Tuning a nanobody against a Hydrogenimonas DUF309 protein

An exposed phenylalanine at the end of a helix was the most distinctive residue of this site on the DUF309 domain-containing protein from Hydrogenimonas. Acidic side chains ran along that helix, with a partly hydrophobic patch nearby. The binder was a 119-residue nanobody, numbered sequentially here (as is the target) rather than by an antibody scheme. All structures and binding effects came from computation, with nothing measured.

Target sequence: MGEACKTFIQLIKKCEYYEAHEVLEDIWFPRRFEKDEEILIIKGFINASVAFELVKKGRMEAAKKAWNVYLKYSPLLENSTSEHLPIYKEIEKLLEQKYEQLFRS

Starting nanobody: QVQLVESGGGLVQAGGSLRLSCTASGRSLSDLRVAWFRQAPGKEREFLATVSARDGRIYYMDSVKGRFTISRDKGKNTVYLQMDSLKPEDTAVYYCTALDPFPPGVEYWGQGTQVTVSS

At the start, the binder's Arg33 in CDR1 formed salt bridges with target Glu25 and Asp26. From CDR3, Leu99 lay against target Phe29, and Phe102 occupied the patch around target Val50 and Leu54. Each variant was made from the parent, meaning the best design up to that point.

1. Swapping valine 106 to alanine in CDR3 gave a better predicted binder. Neither side chain held a steady target contact, so the effect was probably indirect. Elsewhere, binder Ala53 gained a backbone hydrogen bond to target Glu22 and binder Pro103 met target Leu54, while contacts with target Pro30, Arg32 and Val50 were lost. This variant became the parent.

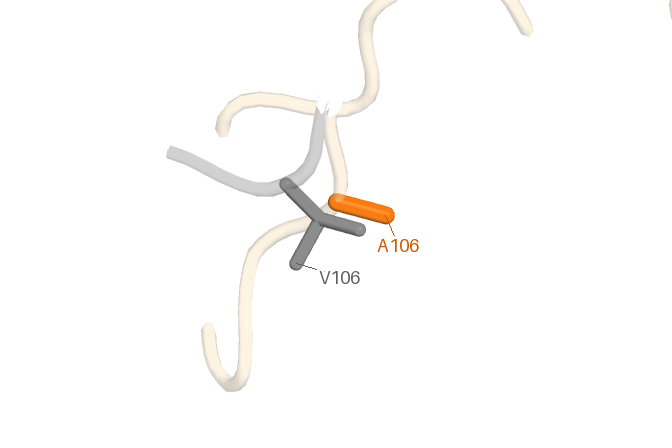
Valine 106 to alanine, with the old side chain gray and the new one orange; target residues, blue in close-ups, are too distant to appear here. In every panel, a dashed line is a polar contact in that particular model; the text counts only contacts that most of the models share.

2. Aspartate 55 to arginine in CDR2, together with leucine 99 to tyrosine in CDR3, produced a large predicted gain. Asp55 had sat near the like charge of target Glu22. Arg55 instead packed against target Glu22 and Val23, made a backbone hydrogen bond to Glu22 and formed a salt bridge with Asp26. Tyr99 kept the leucine's target partners, Glu25, Trp28 and Phe29. Turning repulsion into attraction was a plausible explanation, though neither swap was tested alone. Both were kept.

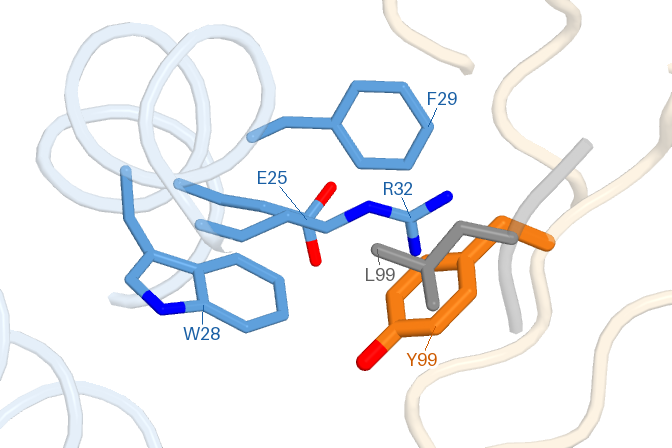
Leucine 99 to tyrosine, with target Glu25, Trp28, Phe29 and Arg32.

3. With proline 101 to alanine and proline 103 to asparagine, both in CDR3, the modelled interface improved. Ala101 only grazed target His21, where the proline had packed, and Asn103 gave up contact with target Leu54 and Ala62. Between them, however, binder Phe102 gained a backbone hydrogen bond to target Arg59. Removing the rigid prolines may have let the loop settle differently. Both swaps carried forward.

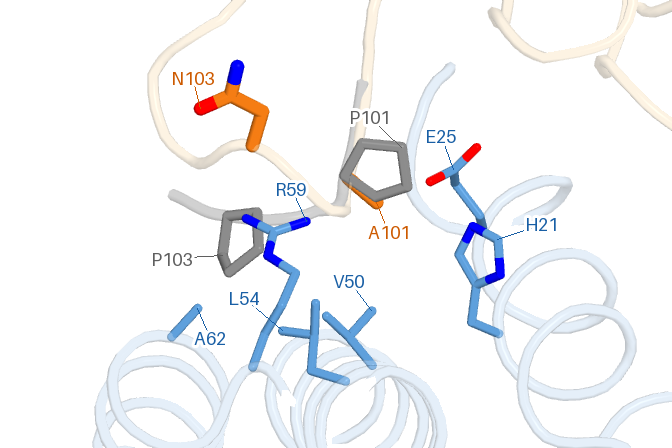
Proline 101 to alanine and proline 103 to asparagine, near target His21, Val50, Leu54 and Arg59.

4. A variant combining serine 52 to arginine and arginine 54 to histidine in CDR2 with phenylalanine 102 to methionine in CDR3 badly underperformed in silico. Arg52 gained salt bridges to target Glu22 and Asp26, but His54 lost the arginine's salt bridge to target Glu19 and backbone hydrogen bond to Glu22. Binder Ala53 also let go of Glu22. Met102 retained the phenylalanine's contacts, which pointed suspicion at CDR2. The parent stayed.

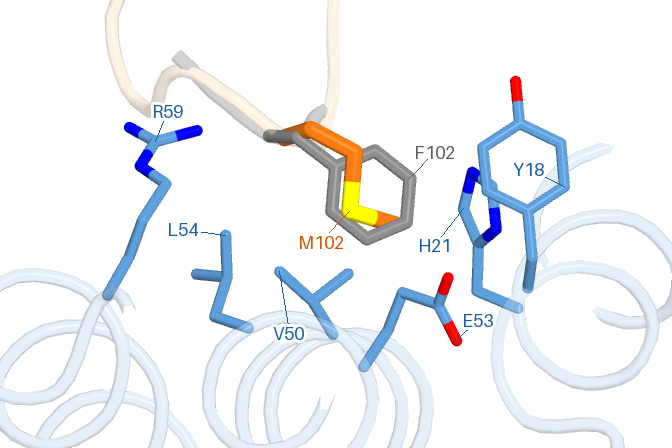
Phenylalanine 102 to methionine, among target Tyr18, His21, Val50, Glu53, Leu54 and Arg59.

5. Serine 28 to proline in CDR1, plus phenylalanine 102 to methionine and proline 104 to glycine in CDR3, proved helpful in the predictions. Met102 covered the same target residues as the ring had (Tyr18, His21, Val50, Glu53 and Leu54) and kept the backbone bond to Arg59. Binder positions 28 and 104 had no steady contacts before or after, so the contacts did not explain the gain. All three swaps entered the parent, making methionine an unlikely culprit in variant 4.

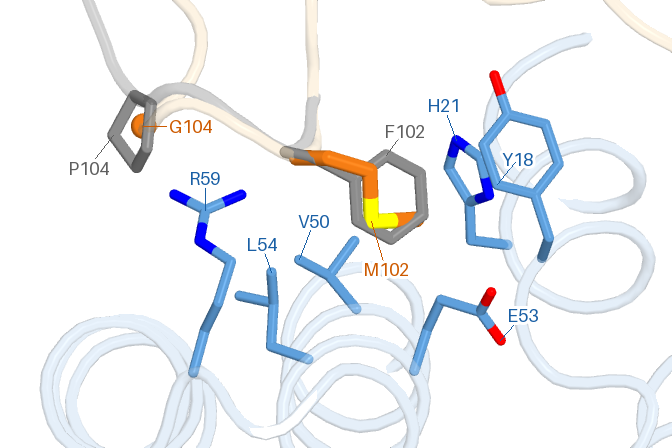
Phenylalanine 102 to methionine and proline 104 to glycine, with target Tyr18, His21, Val50 and Leu54.

6. After aspartate 31 to serine in CDR1, serine 52 to asparagine and tyrosine 99 to asparagine, the modelled interface deteriorated sharply. Ser31 lost a backbone hydrogen bond to target Tyr18. Asn52 pressed against target Glu22, while binder Arg55 lost its backbone bond there. Asn99 hydrogen-bonded to target Glu25 but no longer reached Trp28, and binder Phe47 and Thr50 came off target Phe29. Thinner packing around that ring may have contributed. The variant was dropped.

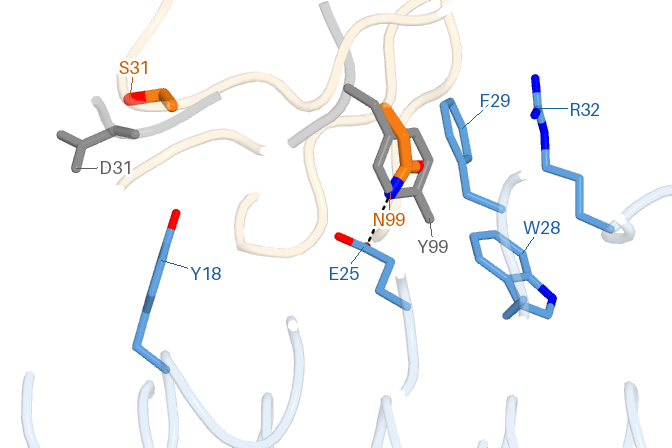
Tyrosine 99 to asparagine and aspartate 31 to serine, with target Tyr18, Glu25, Trp28 and Phe29.

7. Leucine 32 to tyrosine and arginine 33 to glutamine, both in CDR1, made a poorer predicted binder. Leu32 had only brushed target Tyr18, and Tyr32 found no steady partner. Neutral Gln33 still touched target Phe29 but lost the salt bridges to Glu25 and Asp26, the likelier cost. Neither swap was kept.

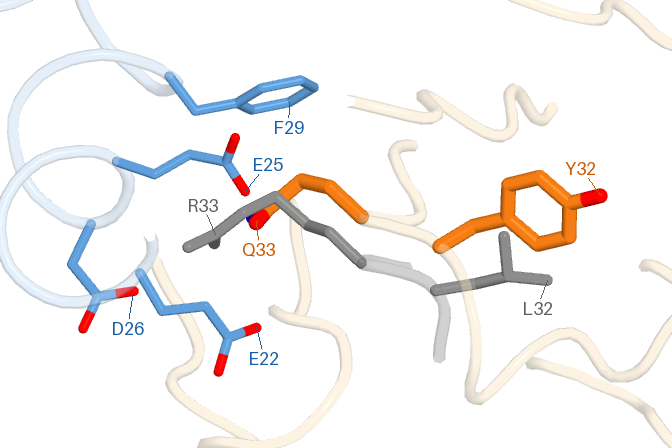
Arginine 33 to glutamine and leucine 32 to tyrosine, near target Glu22, Glu25, Asp26 and Phe29.

8. On its own, arginine 57 to serine in CDR2 was predicted to be harmless, with no real gain either. The arginine had rested against target Asp26 without a salt bridge in this parent, and serine hydrogen-bonded to the same residue. A positive charge seemed dispensable here. The parent was retained.

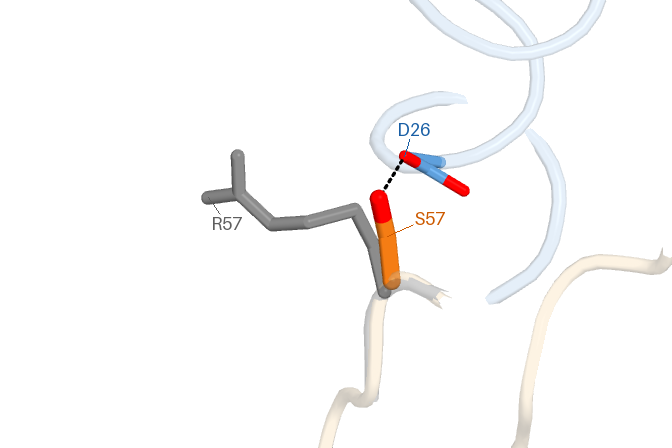
Arginine 57 to serine, beside target Asp26.

9. A large predicted loss followed aspartate 31 to serine, serine 52 to threonine and, in CDR3, glutamate 107 to phenylalanine. Phe107 traded a salt bridge with target Arg32 for packing against Arg32 and Phe29. Ser31 again lost the bond to target Tyr18. Although Thr52, like serine, hardly touched the target, binder Ala53, Arg54 and Arg55 all lost their backbone hydrogen bonds to target Glu22, suggesting that CDR2 had shifted. Nothing carried forward.

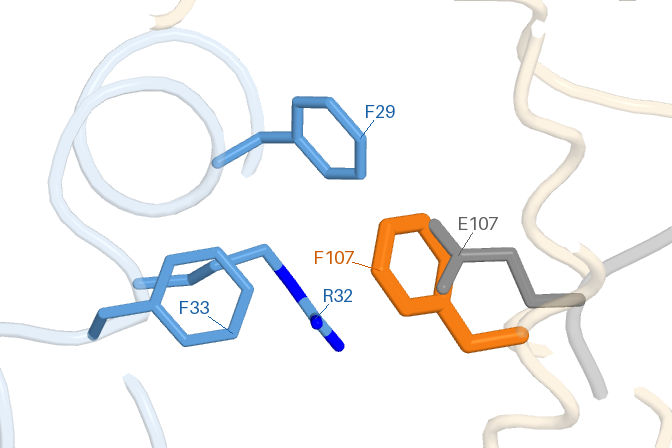
Glutamate 107 to phenylalanine, with target Phe29, Arg32 and Phe33.

10. Taken together, aspartate 31 to proline, serine 52 to arginine and alanine 101 to threonine were predicted to be very harmful. Thr101 added packing on target His21 and a hydrogen bond to Glu25, and Arg52 bridged to target Glu22 and Asp26. But Pro31 lost the bond to target Tyr18, and the CDR2 backbone again released Glu22. The new side-chain contacts apparently could not compensate, and the parent stood.

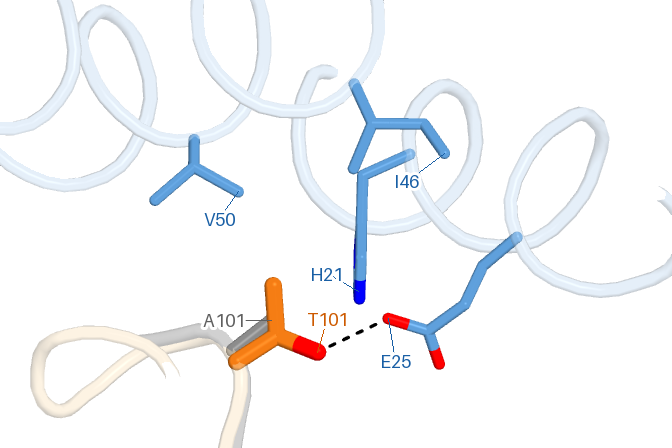
Alanine 101 to threonine, near target His21, Glu25, Ile46 and Val50.

11. The variant with leucine 32 to phenylalanine and, in CDR2, alanine 53 to leucine and arginine 54 to aspartate underperformed in silico. Phe32 and Leu53 made no steady contacts, whereas Ala53 had packed against target Tyr18 and bonded to Glu22. Asp54 escaped the arginine's proximity to positive target Lys57, but lost its backbone bond to Glu22 and put a negative charge beside that acid. Binder Arg55 loosened too. Both bulk and charge may have mattered, and the swaps were discarded.

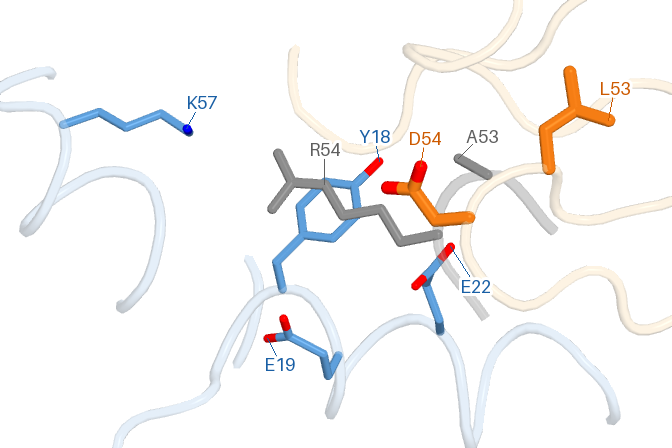
Arginine 54 to aspartate and alanine 53 to leucine, with target Tyr18, Glu19, Glu22 and Lys57.

12. Glutamate 107 to tyrosine left predicted binding about level. The salt bridge to target Arg32 gave way to packing against target Phe29, apparently an even trade. This hinted that an aromatic residue here was not the main problem in variant 9. The parent kept its glutamate.

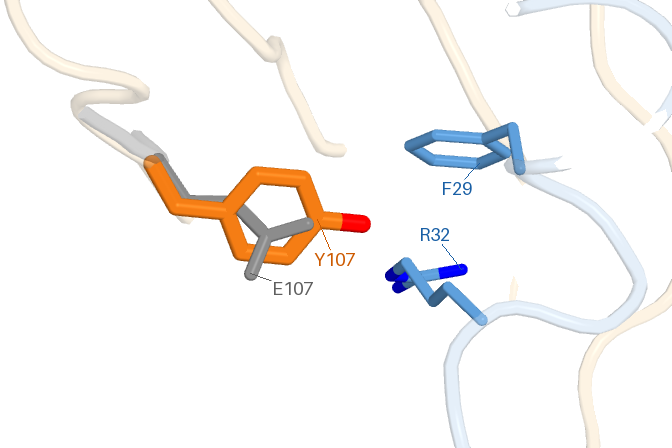
Glutamate 107 to tyrosine, with target Phe29 and Arg32.

13. Combining arginine 57 to serine, methionine 102 to leucine and glutamate 107 to tyrosine brought neither a predicted gain nor a loss. Ser57 and Tyr107 behaved as they had singly. Leu102 lost target His21 and Val50 but reached Lys57, keeping Tyr18, Glu53, Leu54 and the backbone bond to Arg59. Binder Ala101 packed against target His21, perhaps compensating. The parent was unchanged.

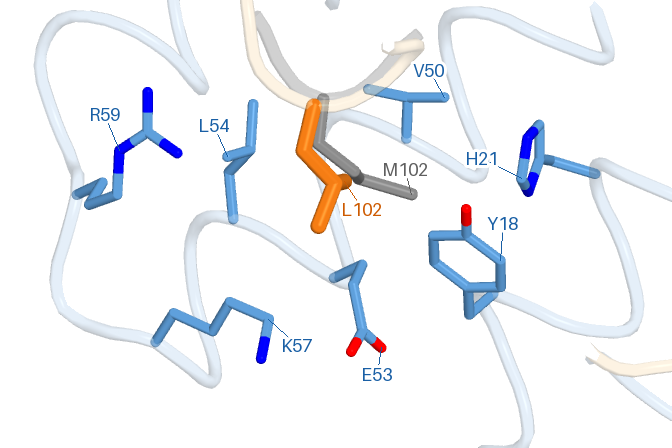
Methionine 102 to leucine, among target Tyr18, His21, Val50, Glu53, Leu54, Lys57 and Arg59.

14. Arginine 33 to isoleucine, paired with tyrosine 59 to valine in CDR2, yielded a much poorer predicted binder. Ile33 still packed against target Glu25 and Phe29 but could form no salt bridges. The shorter Val59 lost the tyrosine's contact with target Pro30, and binder Phe47 and Thr50 left target Phe29. As in variant 7, lost charge pairing was a plausible cause, here alongside lost packing. The pair was rejected.

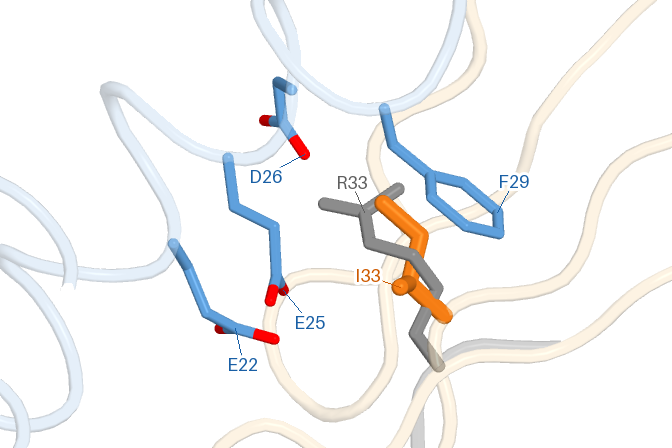
Arginine 33 to isoleucine, with target Glu22, Glu25, Asp26 and Phe29.

15. With serine 52 to arginine and tyrosine 59 to arginine, the modelled interface deteriorated greatly. Arg52 again made its salt bridges to target Glu22 and Asp26, and binder Ala53 again lost its backbone bond to Glu22. The binder's new Arg59 exchanged packing on target Pro30 for a hydrogen bond to the Asp26 backbone, while binder Phe47 and Thr50 lost target Phe29. Extra positive charge seemed no substitute for close fit, and the parent remained.

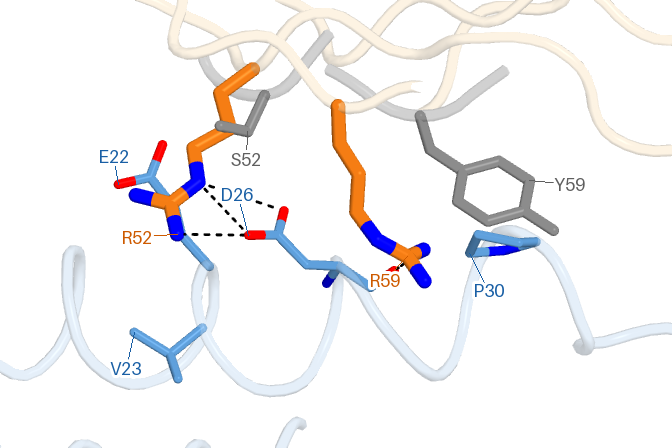
Serine 52 to arginine and tyrosine 59 to arginine, with target Glu22, Val23, Asp26 and Pro30.

16. Arginine 57 to threonine and isoleucine 58 to threonine in CDR2, along with methionine 102 to leucine, performed much like the parent in silico. Thr57 kept the packing against target Asp26, binder position 58 had no steady contact either way, and Leu102 repeated its shift toward target Lys57. These positions appeared tolerant, but the swaps were not adopted.

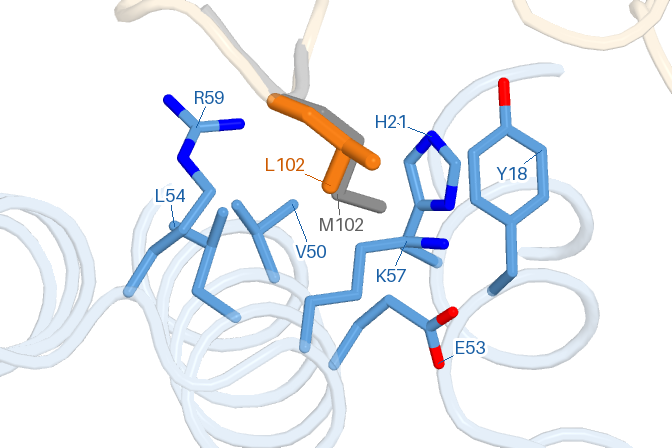
Methionine 102 to leucine, with target Tyr18, Glu53, Leu54, Lys57 and Arg59.

The best design overall was variant 5, a far better predicted binder than the start, with a confidently modelled interface. It carried Pro28, Arg55, Tyr99, Ala101, Met102, Asn103, Gly104 and Ala106.

Final nanobody: QVQLVESGGGLVQAGGSLRLSCTASGRPLSDLRVAWFRQAPGKEREFLATVSARRGRIYYMDSVKGRFTISRDKGKNTVYLQMDSLKPEDTAVYYCTAYDAMNGGAEYWGQGTQVTVSS

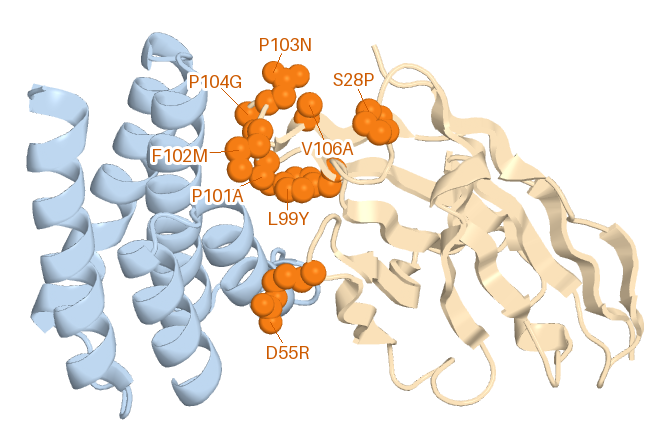
The final complex, with the target pale blue, the binder pale orange and the side chains that differ from the start as orange spheres.

The predictions favored arginines at binder positions 33 and 55, facing the target's acidic Glu22, Glu25 and Asp26. They also favored enclosing target Phe29 and Pro30 with the binder's aromatic Phe47, Tyr59 and Tyr99, helped by the small Ala35 and Thr50. The patch around target Tyr18 and Leu54 suited a hydrophobic residue at binder position 102, with methionine and leucine about equal. Binder positions 57 and 107 allowed more freedom.

Backbone hydrogen bonds appeared just as important, from binder Asp31 to target Tyr18 and from binder positions 53 to 55 to target Glu22. Every variant that replaced the small binder Ser52 lost some of that hold on Glu22 and suffered a large predicted loss, although that swap never came alone. On this evidence, the things to avoid were crowding binder positions 52 and 53, placing acids at 54 or 55, removing the charge at 33, and giving up the aromatic rings at 59 and 99.